# Substitutions in a nanobody directed at an HTH LytTR-type domain

The target was an HTH LytTR-type domain-containing protein from Acidobacteriota.

Target sequence: MYEKTLSRMHDLLPQIEGMLTKPSRIAIKAKGRILFIDPGDVVTVEAQGNYVLLHRMSGSDLLHESMSTVAEKLRPYGFVRIHRSVLINASFVEEIHPWTTGEYVLRIKGGKEFHVSRTYKKNLHSITPLWFGTDGFRAG

Starting nanobody, numbered sequentially along the chain: EVQLVESGGGLVQAGESLRLSCAASGSTSGIDTTGWYRQPPGKQREGVAAISSGGIIYYAESVKGRFAISKANAKNTVYLQMNSLRPEDTAVYYCKVLKGGQDYWGQGTQVTVSS

This is the structural model for those sequences.
């Protein structure tokens, strides 16, 4: 009894440590102030000139950053780059379906769709570790 | 409800150009993505080009550099300029809009490219 409980706790430690090292809010400078944003509230990031536009559930904010920098910093929070101009939060992805040969469309909660460019197609396997009966799609 | 009407199809020779139009009417506010699809004879419908509400443009690899999608905001109309047409571009071309999570399709316009 006691040994089983300790073994299960030991098996969970990496998950607990990951959760404890991850939860920092995003600090951005917008509209003359510093805003602290929960990464879980960010749905998509889209390039807009020299800025990226963070689409949150509660609003939108412009960030003077490159897409590459934002994609790198947000990757630990489940963000996946699917286009040179588009970064998505994997937790909002509902479906992926073919658009044309070897190219895909991704739909998120709320019904918006995004096209996945060929350069970023392999990033789709990062949406979830749990794939069932989908090997043909993932191999692409 | 959104209604879509395609026009501009026809019979042309390889190497020629056509311009398709997709006019949207009805409840046209809140359209997310507008795109062109095609269904070649005996084949599945496939994507050709799309433009998002934010202005991001997508092309199928097979048409990149030959086709151009554009939007006339004041007319609620999306165009597909098709240059350097090939016989494999022969298909029924459909316009589609995405609004509120729903797809709305036009009736289609036939494009036939003879060699």

All structures and binding changes described here were predicted by a computational model, not measured.

1. Y59→S + G101→Y + D103→P was predicted to weaken binding, and the starting nanobody remained the parent sequence. Binder Y59 and G101 had only grazed the target, whereas D103 in CDR3 had formed a salt bridge with target R107. Proline cannot make that pair and also restricts the backbone, a plausible cost, but the mutant could not be placed reliably enough to confirm it.

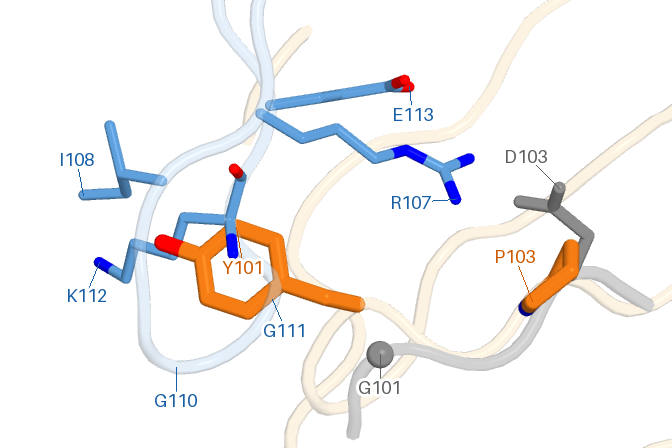
G101→Y and D103→P overlaid on the parent pose near target R107, G111 and E113, with old side chains gray, new ones orange and target residues blue. In every panel, a dashed line is a polar contact in that particular model; the text counts only contacts that most of the models share.

2. Weaker binding was also predicted for I56→L + Y58→K + K96→R. In the parent, Y58 in CDR2 lay against target H83, W99 and H115, and K96 in CDR3 paired with target E113. The mutant had no dependable binding geometry. Losing the aromatic ring was its most drastic chemical change, though the three effects could not be separated.

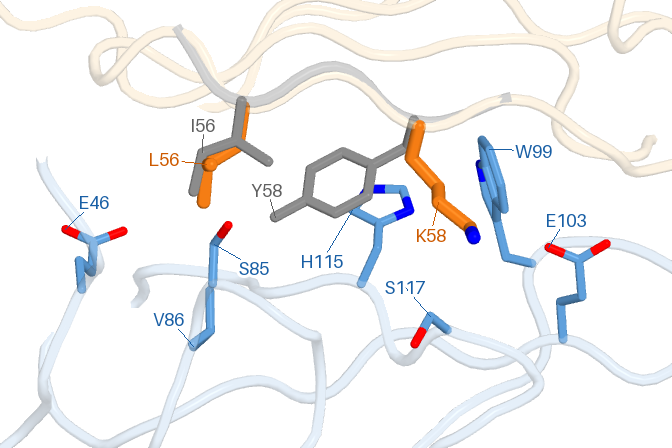
Y58→K and I56→L overlaid on the parent pose near target S85, V86, W99 and H115.

3. Y59→T was predicted to strengthen binding and entered the parent sequence. Tyrosine and threonine at this CDR2 position both made only marginal contact with target W99 and E103, so the contacts did not explain the gain.

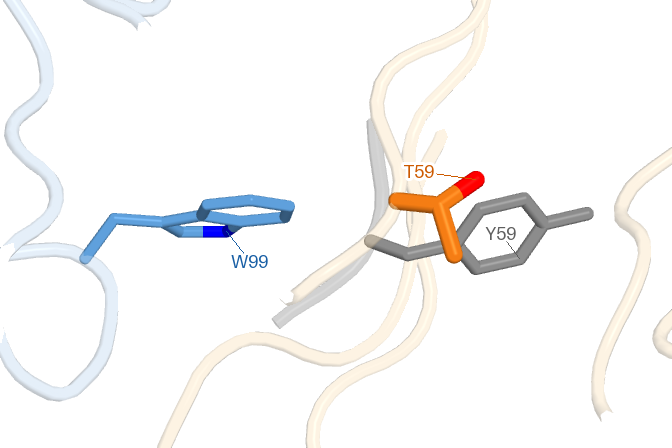
Y59→T beside target W99.

4. S29→D left predicted binding essentially unchanged and was not kept. Neither residue at this CDR1 position engaged the target consistently, so the added charge had no evident partner. Binder T33 gained packing against target E113, without apparent benefit.

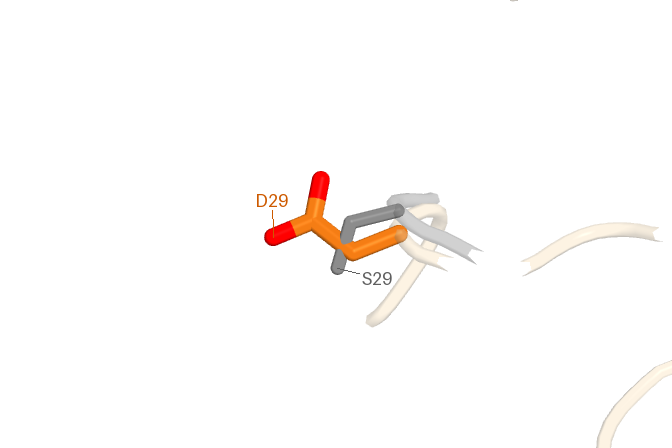
S29→D, with no target residue near enough to be drawn.

5. D32→S + I57→L + L98→F was predicted to strengthen binding, and all three substitutions were carried forward. In CDR1, D32 had rested against target K112, whereas serine hydrogen-bonded to the backbone of target E113. In CDR3, phenylalanine kept leucine's contacts with target K112 and E113 and extended to R107 and G111. A broad ring can lie along the aliphatic stems of charged side chains, which may suit this stretch of strand. Binder position 57 lost a faint contact with target H83, while binder T33 gained a hydrogen bond and packing with target E113, and binder A50 met target H115. No single substitution could be credited.

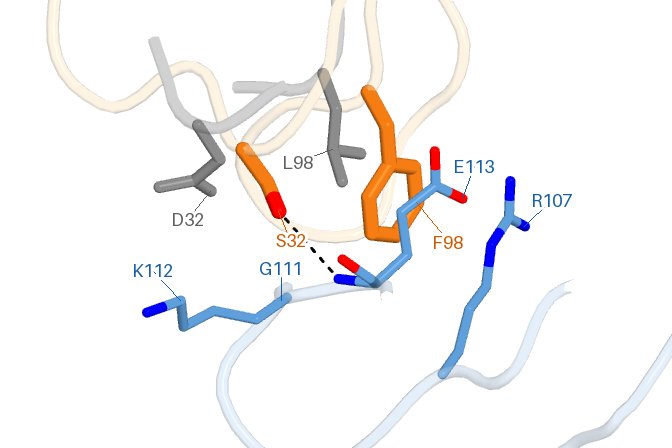
L98→F and D32→S with target R107, G111, K112 and E113.

6. G54→S + T59→Y + Q102→R made little difference to predicted binding, so the parent sequence stood. S54 in CDR2 formed a hydrogen bond to target E46 that glycine had lacked, and binder position 102 stayed clear of the target. Binder A60, however, lost its packing on target W99, and binder E61 lost its hydrogen bond to target E103 and its packing on R118. Restoring the neighboring Y59 may have offset a gain from the serine.

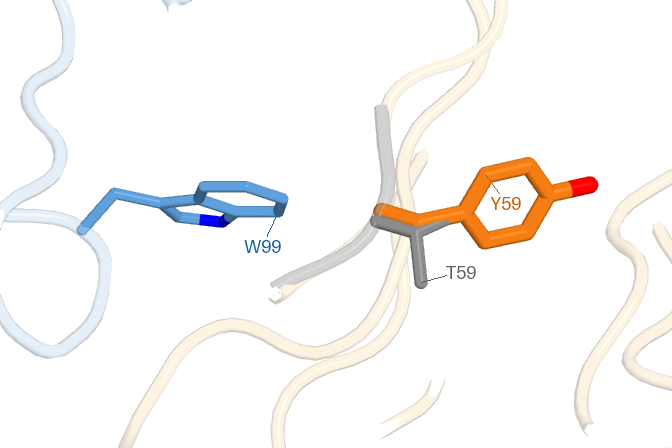
T59→Y beside target W99.

7. I56→L + Y58→K + F98→W was predicted to weaken binding greatly. All three binder positions had contributed packing: I56 against target S85, Y58 against the patch around target W99, and F98 against the one around target K112. No reliable complex emerged, perhaps because CDR2 and CDR3 were disturbed together, so tryptophan could not be judged on its own.

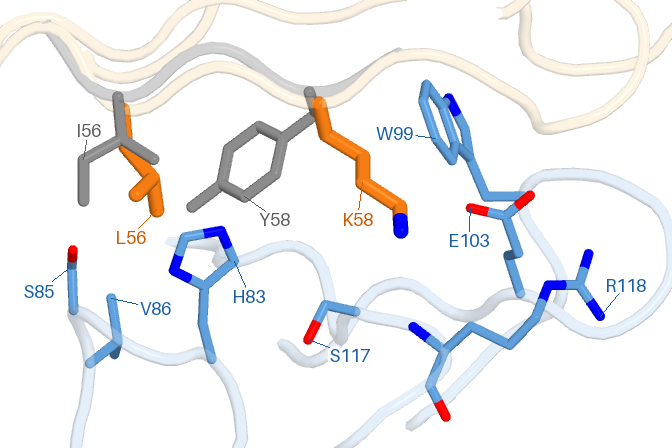
Y58→K and I56→L superimposed on the parent pose near target H83, S85, V86 and W99.

8. F98→P alone sharply weakened predicted binding. Proline still touched target E113 but no longer reached R107, G111 or K112. Nearby, binder S32 picked up packing on target K112, while binder T33 traded its earlier contacts with target E113 for a hydrogen bond to that residue's backbone. Binder A60 also parted from target W99. The smaller packing surface and a constrained CDR3 backbone were both likely costs.

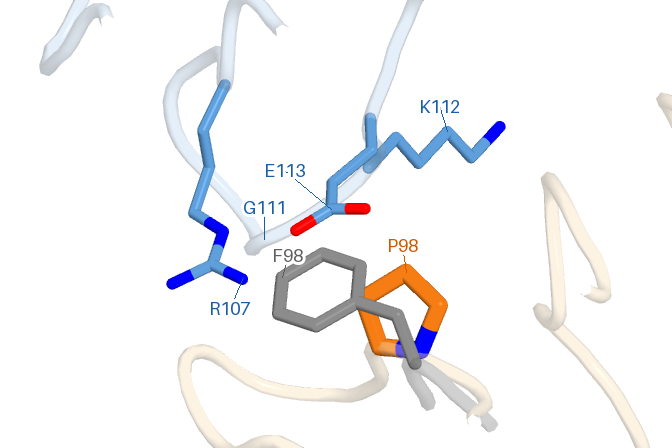
F98→P with target R107, G111, K112 and E113.

9. Much weaker binding was predicted for S32→A + A50→R + G100→Q, whose position on the target was uncertain. Alanine lacked the hydroxyl of S32, which had bonded to the backbone of target E113, and G100 had merely brushed target G111. The small A50 in CDR2 had sat against target H115, where a long, charged arginine may not have fitted, although this was not tested separately.

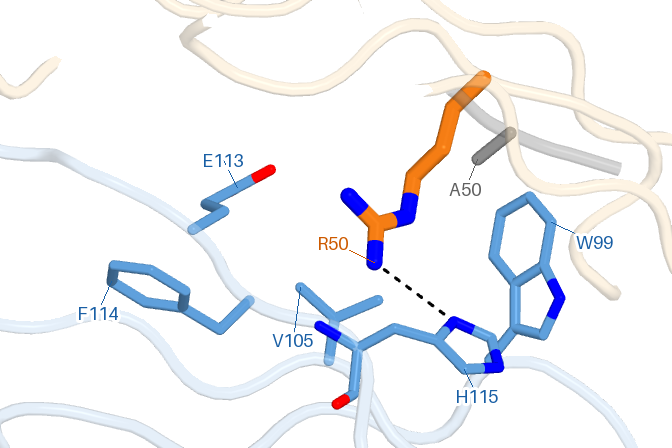
A50→R among target W99, V105, E113, F114 and H115.

10. S29→D, now made in the updated parent sequence, again had no appreciable effect on predicted binding and was not retained. As before, neither serine nor aspartate made a lasting contact with the target.

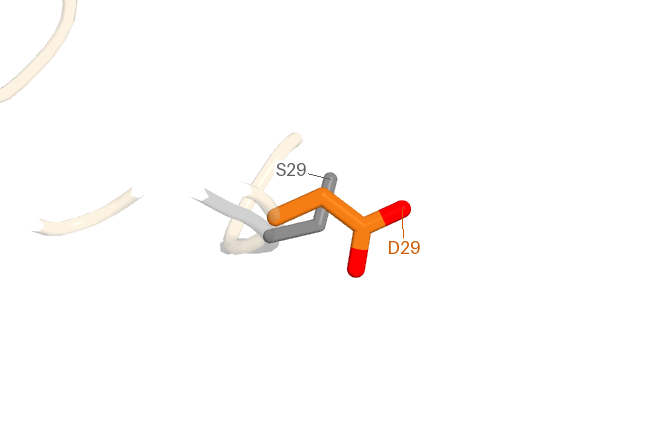
S29→D, with no target residue within drawing distance.

11. Y58→T + F98→R + G101→L was predicted to weaken binding severely. Binder G101 had scarcely touched target G111, but the other substitutions removed the rings from both main packing sites. Threonine was probably too short to span target H83, W99 and H115, and arginine may have been repelled by target R107 and K112. Without a trustworthy pose, both explanations remained inferences.

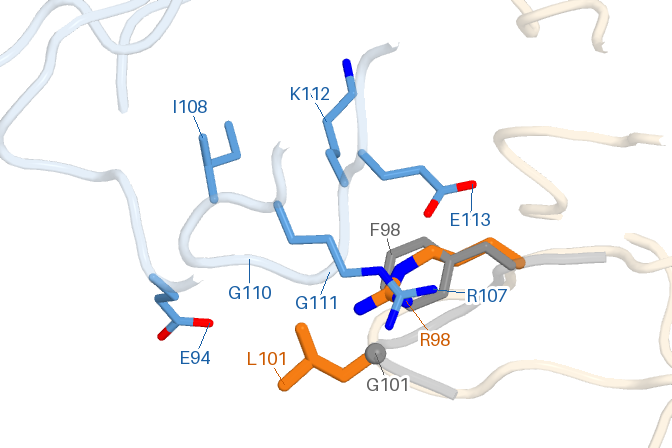
F98→R and G101→L overlaid on the parent pose near target R107, G111, K112 and E113.

12. For S32→R + T59→L + F98→G, the model predicted far weaker binding and found no convincing complex. Glycine removed the whole side chain that had covered target R107, G111, K112 and E113. Arginine replaced a compact hydrogen-bonding residue with a bulky cation near target K112. Either could have been costly, and the part played by binder L59 was unknown.

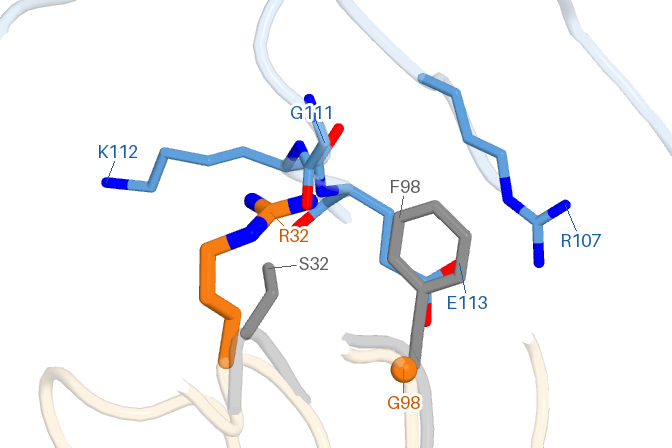
S32→R and F98→G superimposed on the parent pose near target R107, G111, K112 and E113.

13. Y58→I was predicted to weaken binding greatly. This single substitution left the nanobody without a well-defined placement. Isoleucine is hydrophobic but short and branched, so the result suggested that target H83, W99 and H115 favored the reach and flat aromatic face of tyrosine over hydrophobicity alone.

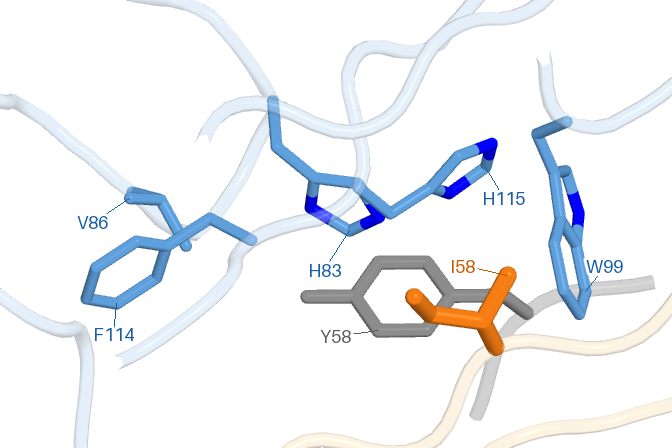
Y58→I among target H83, V86, W99, F114 and H115.

14. G54→S + G100→R + Q102→R was predicted to strengthen binding and became the parent sequence. Binder S54 again formed a hydrogen bond to target E46, and binder S32 gained packing on target K112. In CDR3, R100 only skimmed target G111, as glycine had, and position 102 still made no consistent contact. A hydroxyl meeting a carboxylate was the most visible explanation, but the same bond had accompanied no net gain in mutant 6. Keeping T59 or adding R100 may have made the difference.

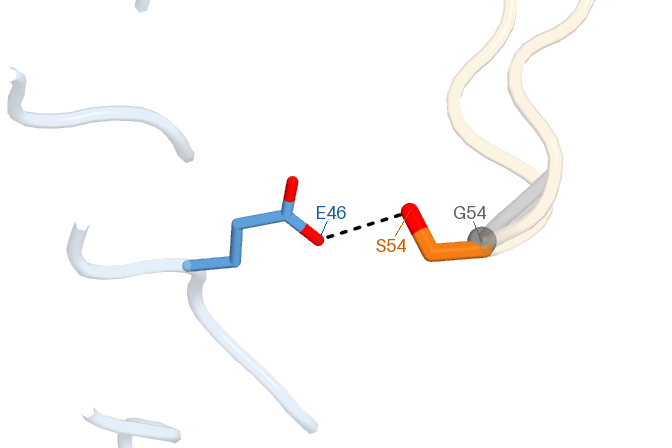
G54→S beside target E46.

15. F98→N weakened predicted binding. Asparagine hydrogen-bonded to the backbone of target G111 and stayed against E113, but gave up the ring's wider packing, including that on target R107 and K112. Binder S32 also lost its bond to the backbone of target E113. The new polar contact apparently did not repay these losses.

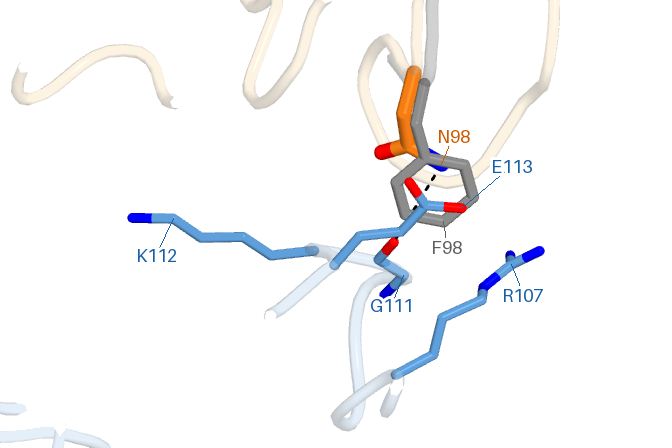
F98→N with target R107, G111, K112 and E113.

16. S32→H + Y58→I + R100→E was predicted to weaken binding markedly, with no reliable pose to inspect. Y58→I had already been damaging alone, so lost packing on target H83, W99 and H115 may have been enough. Enlarging binder residue 32 beside target K112 and E113, or reversing the charge near target G111, could have added to the cost.

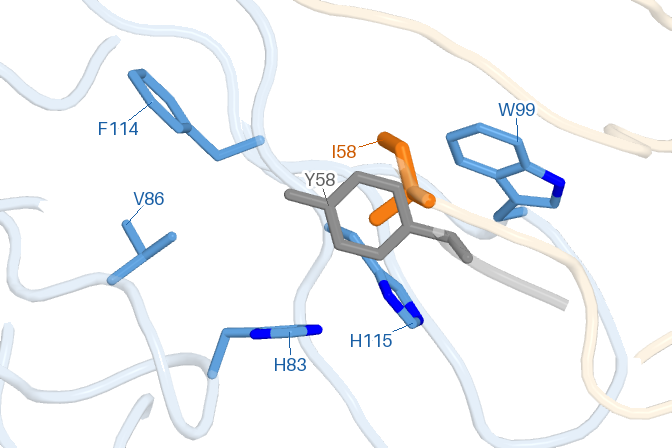
Y58→I near target H83, W99 and H115.

17. I56→H produced a large predicted loss of binding. This CDR2 isoleucine had only lightly touched target H83, S85 and V86, and the mutant could not be placed with confidence, so the contacts did not account for the size of the effect. A rigid, more polar ring may have fitted poorly there.

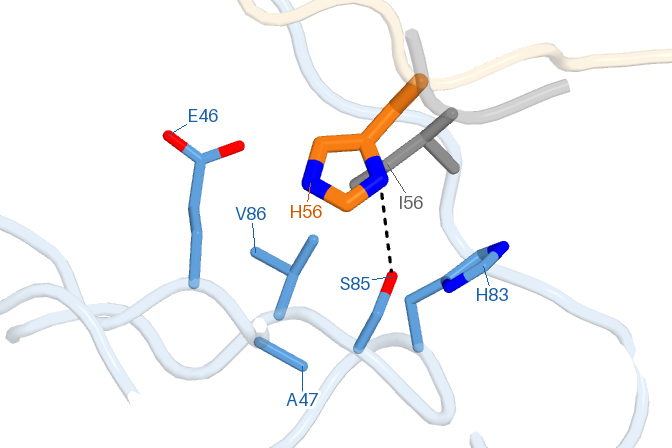
I56→H near target E46, H83, S85 and V86.

The best design was mutant 14, which carried D32→S + G54→S + I57→L + Y59→T + L98→F + G100→R + Q102→R relative to the start. It was predicted to bind far more strongly than the starting nanobody, and its interface was modelled with moderate confidence.

Final sequence: EVQLVESGGGLVQAGESLRLSCAASGSTSGISTTGWYRQPPGKQREGVAAISSSGILYTAESVKGRFAISKANAKNTVYLQMNSLRPEDTAVYYCKVFKRGRDYWGQGTQVTVSS

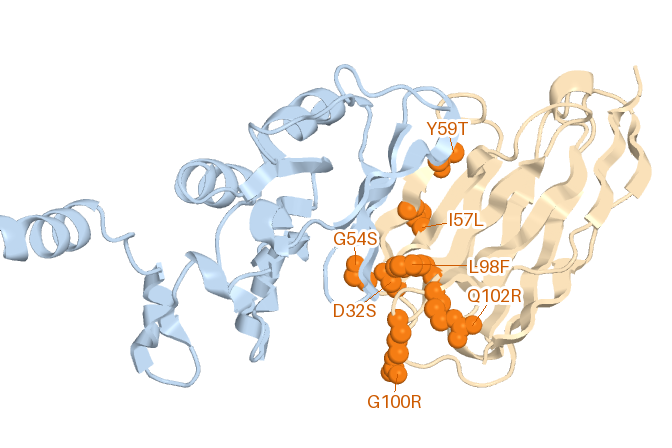
The whole final complex, with the target pale blue, the binder pale orange and side chains that differ from the start shown as orange spheres.

Overall, the predictions favored two aromatic anchors on the binder: Y58 against target H83, W99 and H115, and F98 across target R107, G111, K112 and E113. Around them, the best design used small side chains, with S32 and T33 hydrogen-bonding to target E113, S54 bonding to target E46, and A50 fitting against target H115. Binder K96 and D103 formed salt bridges with target E113 and R107, respectively. The binder's framework residues Y37, E46, G47, A60 and E61 together engaged target W99, T100, E103 and R118. None of these supporting positions was tested alone.

The predictions also preferred threonine to tyrosine at binder position 59 and were indifferent to aspartate at 29. They disfavored histidine in place of I56 and, most consistently, the removal of either aromatic anchor: every mutant that replaced Y58 or F98 with a nonaromatic residue was predicted to bind more weakly.